We began with a helical minibinder of 78 residues, modelled with its first two helices lying across the strands and neighbouring loops of an NlpC/P60 domain-containing protein from Leptospira perolatii.

The target: MTQQTRNVDISELEEGDLLFFDITGSGISHVDVYLKDQKFVHASVVKGVTVNSLQEKYYQEKFKSAGRILTVRKHEKD

The starting design: SESERERVLRAANRIFRLAREKGASPEEAIVLLLIIAEILRAVAKGEDYEEAVEEILERFRDRLDPELLEEVREILLQ

Here is the predicted structure of the unmutated complex.
Amino acid sequence: MTQQTRNVDISELEEGDLLFFDITGSGISHVDVYLKDQKFVHASVVKGVTVNSLQEKYYQEKFKSAGRILTVRKHEKD
Amino acid sequence: SESERERVLRAANRIFRLAREKGASPEEAIVLLLIIAEILRAVAKGEDYEEAVEEILERFRDRLDPELLEEVREILLQ
């Protein structure tokens, strides 16, 4: 199954961006959604929904990359 | 808006509880998270909440069990 995303630099995160974490050290195993002010939503069928912070060392150490879901509308560039 | 962000987060909590009750797969949980991410992005851009929900669910309609999708729609539009 393929979902199209483009990489987003951590300094350019916007609400709705995906955060990818490598919890096991074997590749990306965890996905969350960025909110604002370095906070993000963790949602799972086991734990429900919680808000966490990229300021926490655990998440800083596990962070791999950020992505933005591509829409069908054309991009606008100068 | 912040009030629309809170609406999305409350709905997300109910949605993941529903997914737990239905035994949703890890893949379905990821799709639900993507839907939440897209709605958060839409409301951050100032789009109308209900219109954004309908448009986004249409884009994902073939990625979830139809019954789950309809219940998610009902939760989001309450």

Binder residues Leu9, Phe16, Leu33, Leu34, Ala37 and Leu40 met a largely hydrophobic surface, while Glu2, Arg5 and Arg41 formed salt bridges. Nobody measured binding here: every structure and outcome was a computed prediction. Each variant was compared with the parent sequence, the best design so far, and replaced it only if it did better.

## Variant 1

Arg41Tyr replaced a helix 2 arginine that paired with target Asp17 and lay against target Arg68. In this binder, the substitution severely impaired predicted binding. No reliable complex emerged, perhaps because tyrosine could not supply the salt bridge.

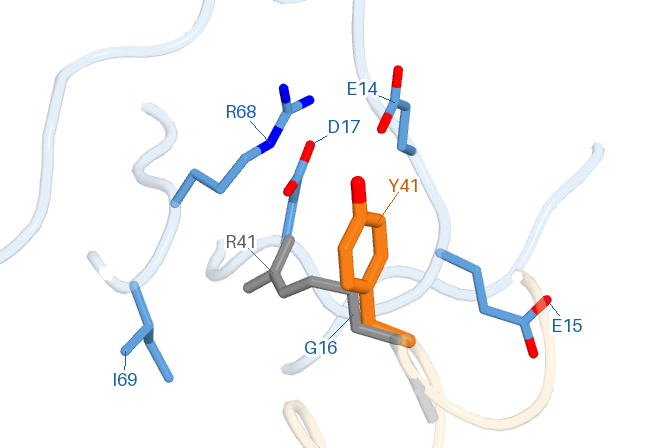
Arg41Tyr is overlaid on the parent's pose near target Asp17 and Arg68, with the old side chain gray, the new one orange and target residues blue. Each close-up shows one of several predicted models, with close polar atoms joined by dashes; only those that persist from model to model count as bonds in the text.

## Variant 2

Leu34Phe and Ala37Lys enlarged two helix 2 residues, the first touching target Leu18 and Ile69, the second target Val33. Together they were a major setback for predicted binding. The binder found no convincing position; crowding or a buried lysine charge could have been responsible.

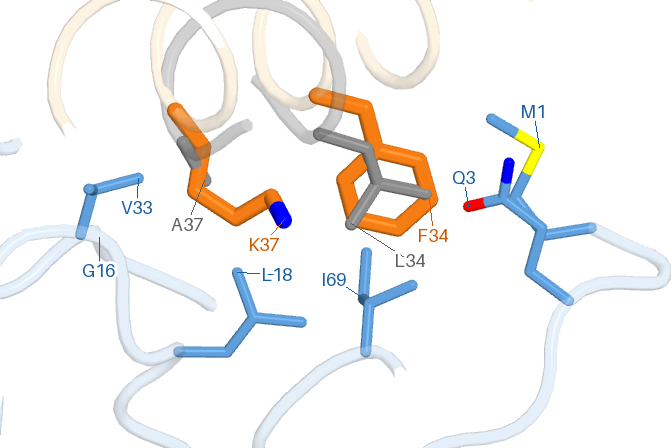
Leu34Phe and Ala37Lys appear with target Leu18, Val33 and Ile69.

## Variant 3

Here we examined Arg5Tyr with Ala37His. On helix 1, Arg5 had paired with target Glu15 and touched target Lys36, while Ala37 met target Val33. Modelled binding was greatly diminished. The pose became uncertain, possibly because position 37 had little spare room, though the lost arginine could also have mattered.

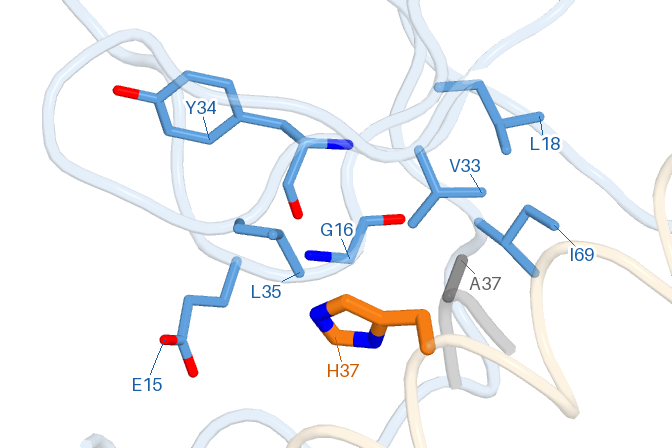
Ala37His is shown near target Leu18, Val33 and Leu35.

## Variant 4

Leu9Met changed a helix 1 contact with target Leu35 and Val41, and Leu33Ser a helix 2 contact with target Val31 and Val33. With both installed, the design was predicted to be an inferior binder. Its placement was unreliable, conceivably through weakened hydrophobic packing at either site.

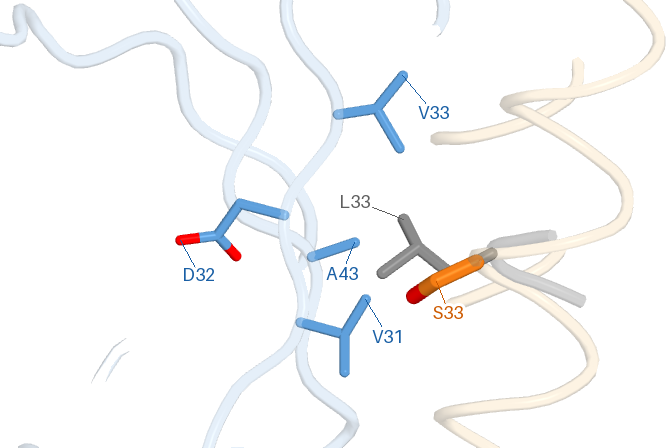
Leu33Ser appears with target Val31, Val33 and Ala43.

## Variant 5

Asn13Asp altered a helix 1 residue resting on target Val49, while Val31Ala shortened a helix 2 residue with no consistent target partner. The complex was predicted to hold more tightly than the parent's, and both substitutions were kept. Asp13 still met Val49 and Ala31 gained no partner, so the contacts left the improvement unexplained.

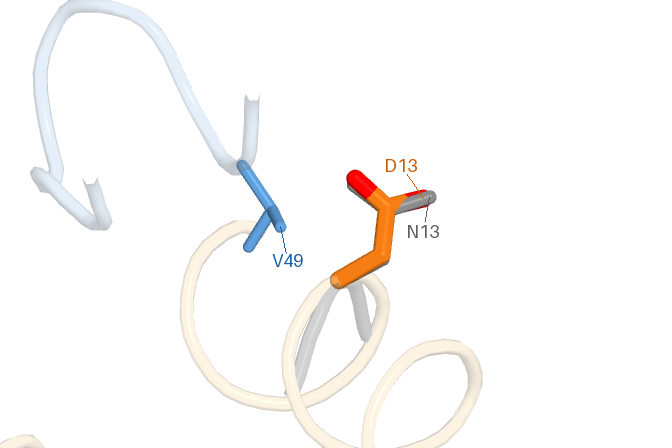
Asn13Asp is shown beside target Val49.

## Variant 6

Ile36Leu reshaped a helix 2 side chain that had no lasting target contact. When introduced, it improved predicted binding and joined the parent sequence. Leu36 grazed target Val41, while binder Asp13 eased away from target Val49. Moving the side chain's branch point may have suited the helix or its fit.

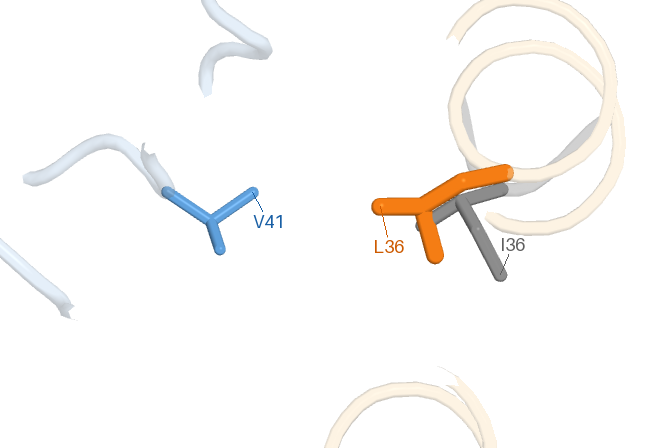
Ile36Leu is shown beside target Val41.

## Variant 7

Leu33Asp put a charge where leucine had met target Val31 and Val33; Ile56Asp added another on helix 3, at a site without regular target contact. The pair was a setback for predicted binding. Asp33 only skimmed those valines and target Ala43, although binder Asp13 and Leu40 gained packing. Carboxylates are costly to bury, which could have mattered at either site.

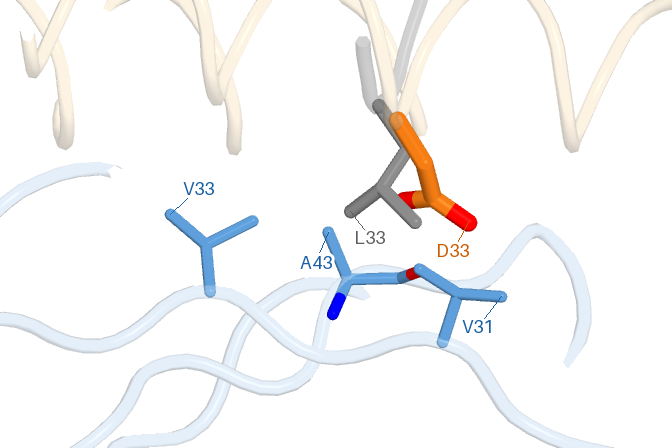
Leu33Asp appears with target Val31, Val33 and Ala43.

## Variant 8

Next came Arg5Asn, at the salt bridge to target Glu15, and Asp13Trp, at a light contact with target Val49. Computed binding was sharply reduced. Asn5 hydrogen-bonded to Glu15 and Trp13 leaned on Val49, but these contacts may not have offset the lost charge pair or the strain of added bulk.

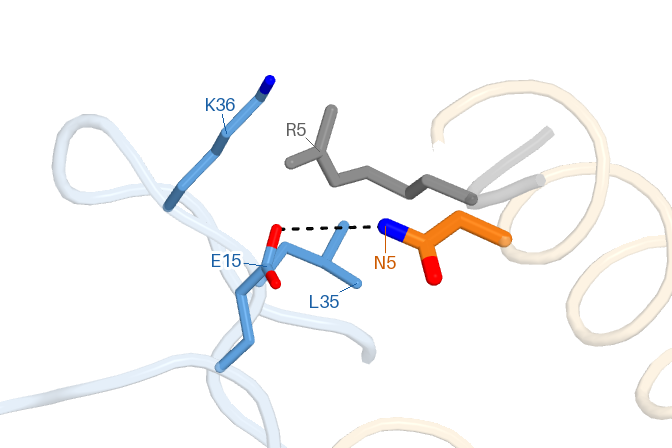
Arg5Asn is shown with target Glu15, Leu35 and Lys36.

## Variant 9

Leu9Tyr enlarged the residue against target Leu35 and Val41, and Glu55Gln neutralized a helix 3 residue that brushed target Lys74. Carrying both, the design was expected to be a far poorer binder. No dependable pose resulted, perhaps because tyrosine was too large for the leucine's place, though its effect was not isolated.

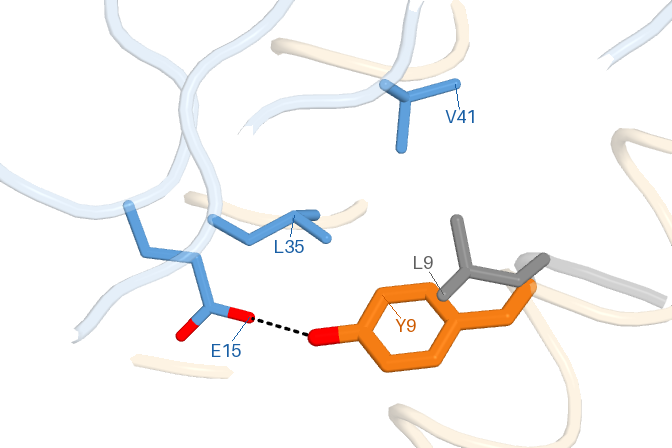
Leu9Tyr appears with target Glu15, Leu35 and Val41.

## Variant 10

On helix 2, Ile30Met changed a residue lacking a stable target contact, and Leu33Thr replaced the leucine on target Val31 and Val33. The modelled complex bound more tightly than the parent's, so both were carried forward.

Met30 now reached target Val31, Thr33 made only glancing contacts, and Asp13 packed against target Val49 and hydrogen-bonded to its backbone. The flexible methionine plausibly took over some packing that position 33 gave up.

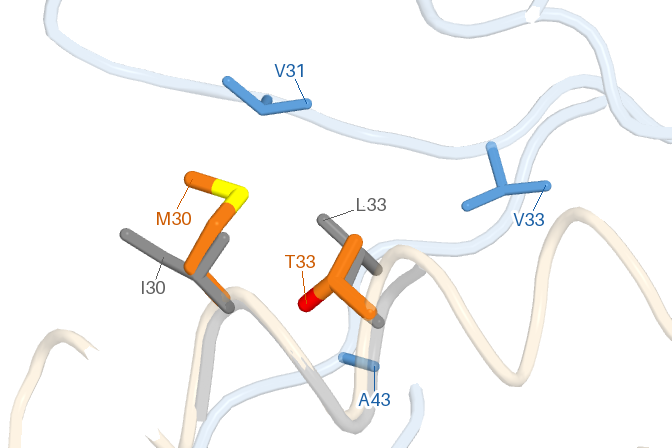
Ile30Met and Leu33Thr are shown with target Val31, Val33 and Ala43.

## Variant 11

Arg41Phe put a nonpolar ring where arginine had engaged target Asp17 and Arg68. Introduced alone, it badly impaired predicted binding. As with tyrosine, the binder could not be placed with confidence, suggesting a need for arginine's charge or flexible reach.

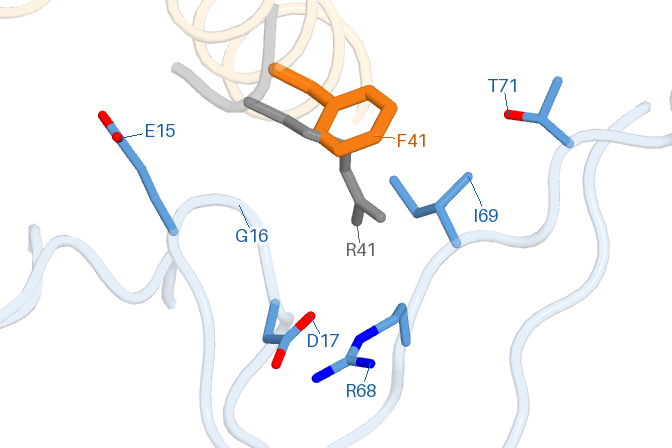
Arg41Phe appears near target Asp17, Arg68 and Ile69.

## Variant 12

Ala19Ser and Arg20Leu lay on helix 1, where Ala19 grazed target Val45 and Arg20 rested on it while hydrogen-bonding to the backbone of target Val46. They were a step backward for predicted binding. Neither new residue held that loop, a loss that apparently outweighed added contacts from binder Phe16 and Arg41.

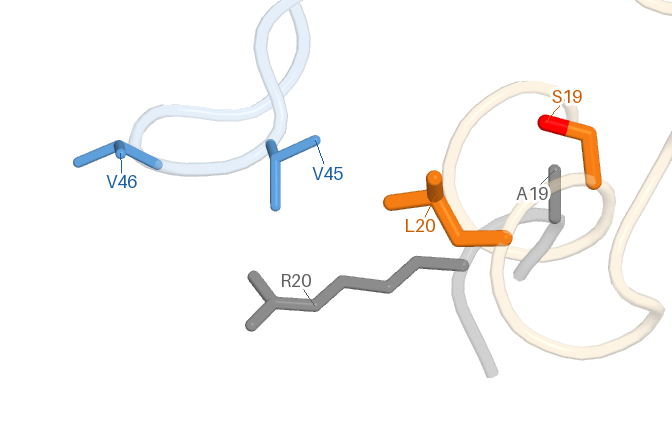
Ala19Ser and Arg20Leu are shown with target Val45 and Val46.

## Variant 13

We then considered Leu9Ala, trimming the residue on target Leu35 and Val41, with Arg17Lys, at a helix 1 site without a steady target partner. Predicted binding fell steeply. Neither new residue engaged the target, and binder Asp13 lost its hydrogen bond. The missing leucine packing seemed the likelier cause.

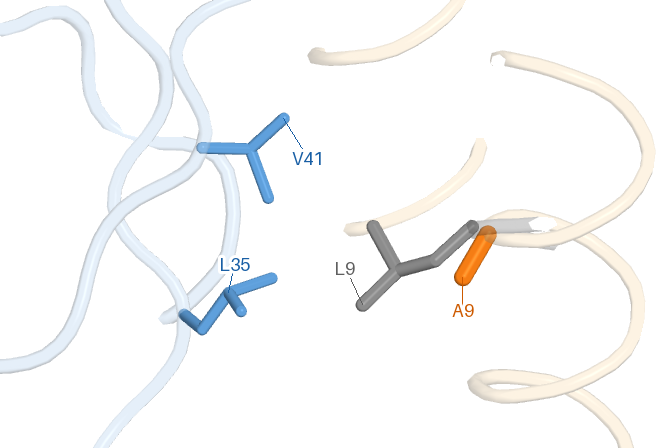
Leu9Ala appears with target Leu35 and Val41.

## Variant 14

Leu40Val shortened a helix 2 residue touching target Leu35. With it installed, the design was predicted to be a roughly equivalent binder, and the parent sequence stayed. Val40 met target Glu15, Gly16, Val33 and Leu35, but binder Arg5 lost packing and Asp13 its hydrogen bond, so gains and losses may have cancelled.

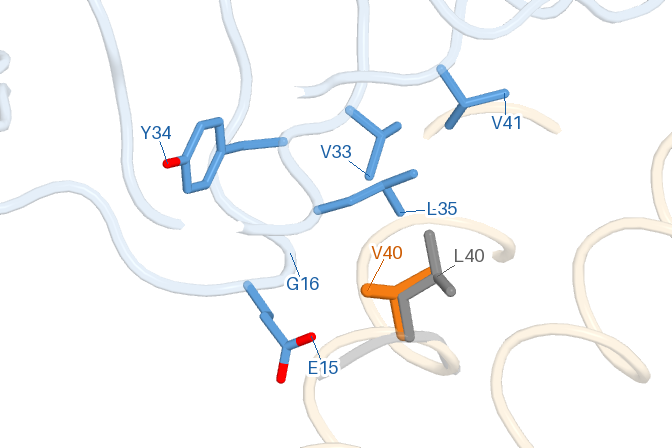
Leu40Val is shown with target Glu15, Gly16, Val33 and Leu35.

## Variant 15

Ala29Gln lengthened a helix 2 residue that just reached target Val45, and Phe60Tyr added a hydroxyl to a helix 3 ring lying on target Gln3. This complex was computed to bind more tightly than the parent's, and both were retained. Gln29 settled against Val45, while Tyr60 only brushed target Gln3 and Ile69. Fuller contact with the loop may have helped, but neither substitution was tested alone.

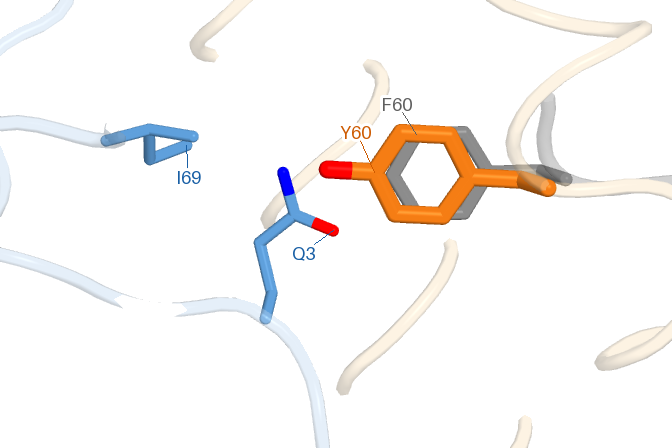
Phe60Tyr appears with target Gln3 and Ile69.

## Variant 16

Phe16Pro removed a helix 1 ring covering target Ala43, Ser44 and Val45. Arg41Tyr replaced the arginine beside target Arg68, by now paired with target Glu14. Together they severely impaired predicted binding. No trustworthy pose remained; proline probably disturbed the helix, though Arg41Tyr alone had already been damaging.

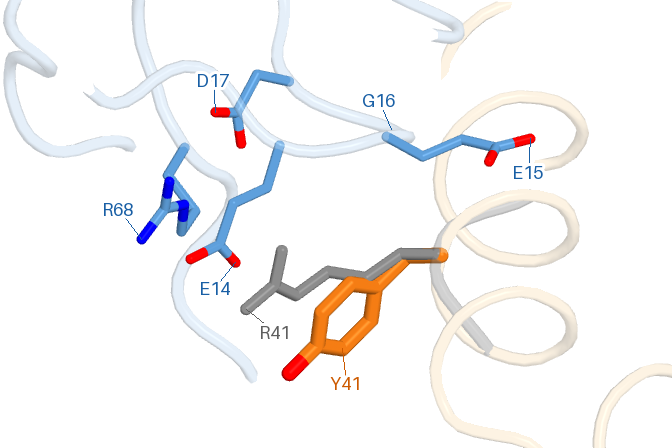
Arg41Tyr is overlaid on the parent's pose near target Glu14, Asp17 and Arg68.

## What the predictions favored

The best design was variant 15, with a confidently modelled interface and far better predicted binding than the start. It carried Asn13Asp, Ala29Gln, Ile30Met, Val31Ala, Leu33Thr, Ile36Leu and Phe60Tyr.

Its sequence: SESERERVLRAADRIFRLAREKGASPEEQMALTLILAEILRAVAKGEDYEEAVEEILERYRDRLDPELLEEVREILLQ

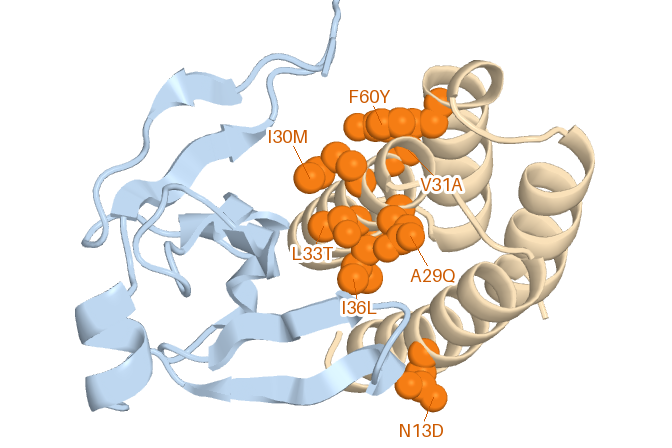
The final complex shows the target in pale blue and the binder in pale orange, with substituted side chains as orange spheres.

The predictions favored hydrophobic cover for the target's strands: binder Leu9 on target Val41, Phe16 over Ala43 to Val45, Met30 on Val31, Leu34 on Leu18 and Ile69, and a small Ala37 on Val33. Leucine beat isoleucine at binder position 36, while leucine or valine served at 40.

Around that core they favored polar side chains, most clearly binder Arg41 near target Glu14 or Asp17. Evidence from paired substitutions also supported binder Arg5 at target Glu15, Asp13 at the Val49 backbone, and long Arg20 and Gln29 against Val45.

The clearest thing to avoid was an aromatic ring at binder position 41. Less certainly, because other substitutions came along, the predictions disfavored bulk at 37, proline at 16, and replacing Arg5, Leu9 or Arg20. Position 33 accepted threonine alongside Met30, whereas variants with serine or aspartate there fared worse.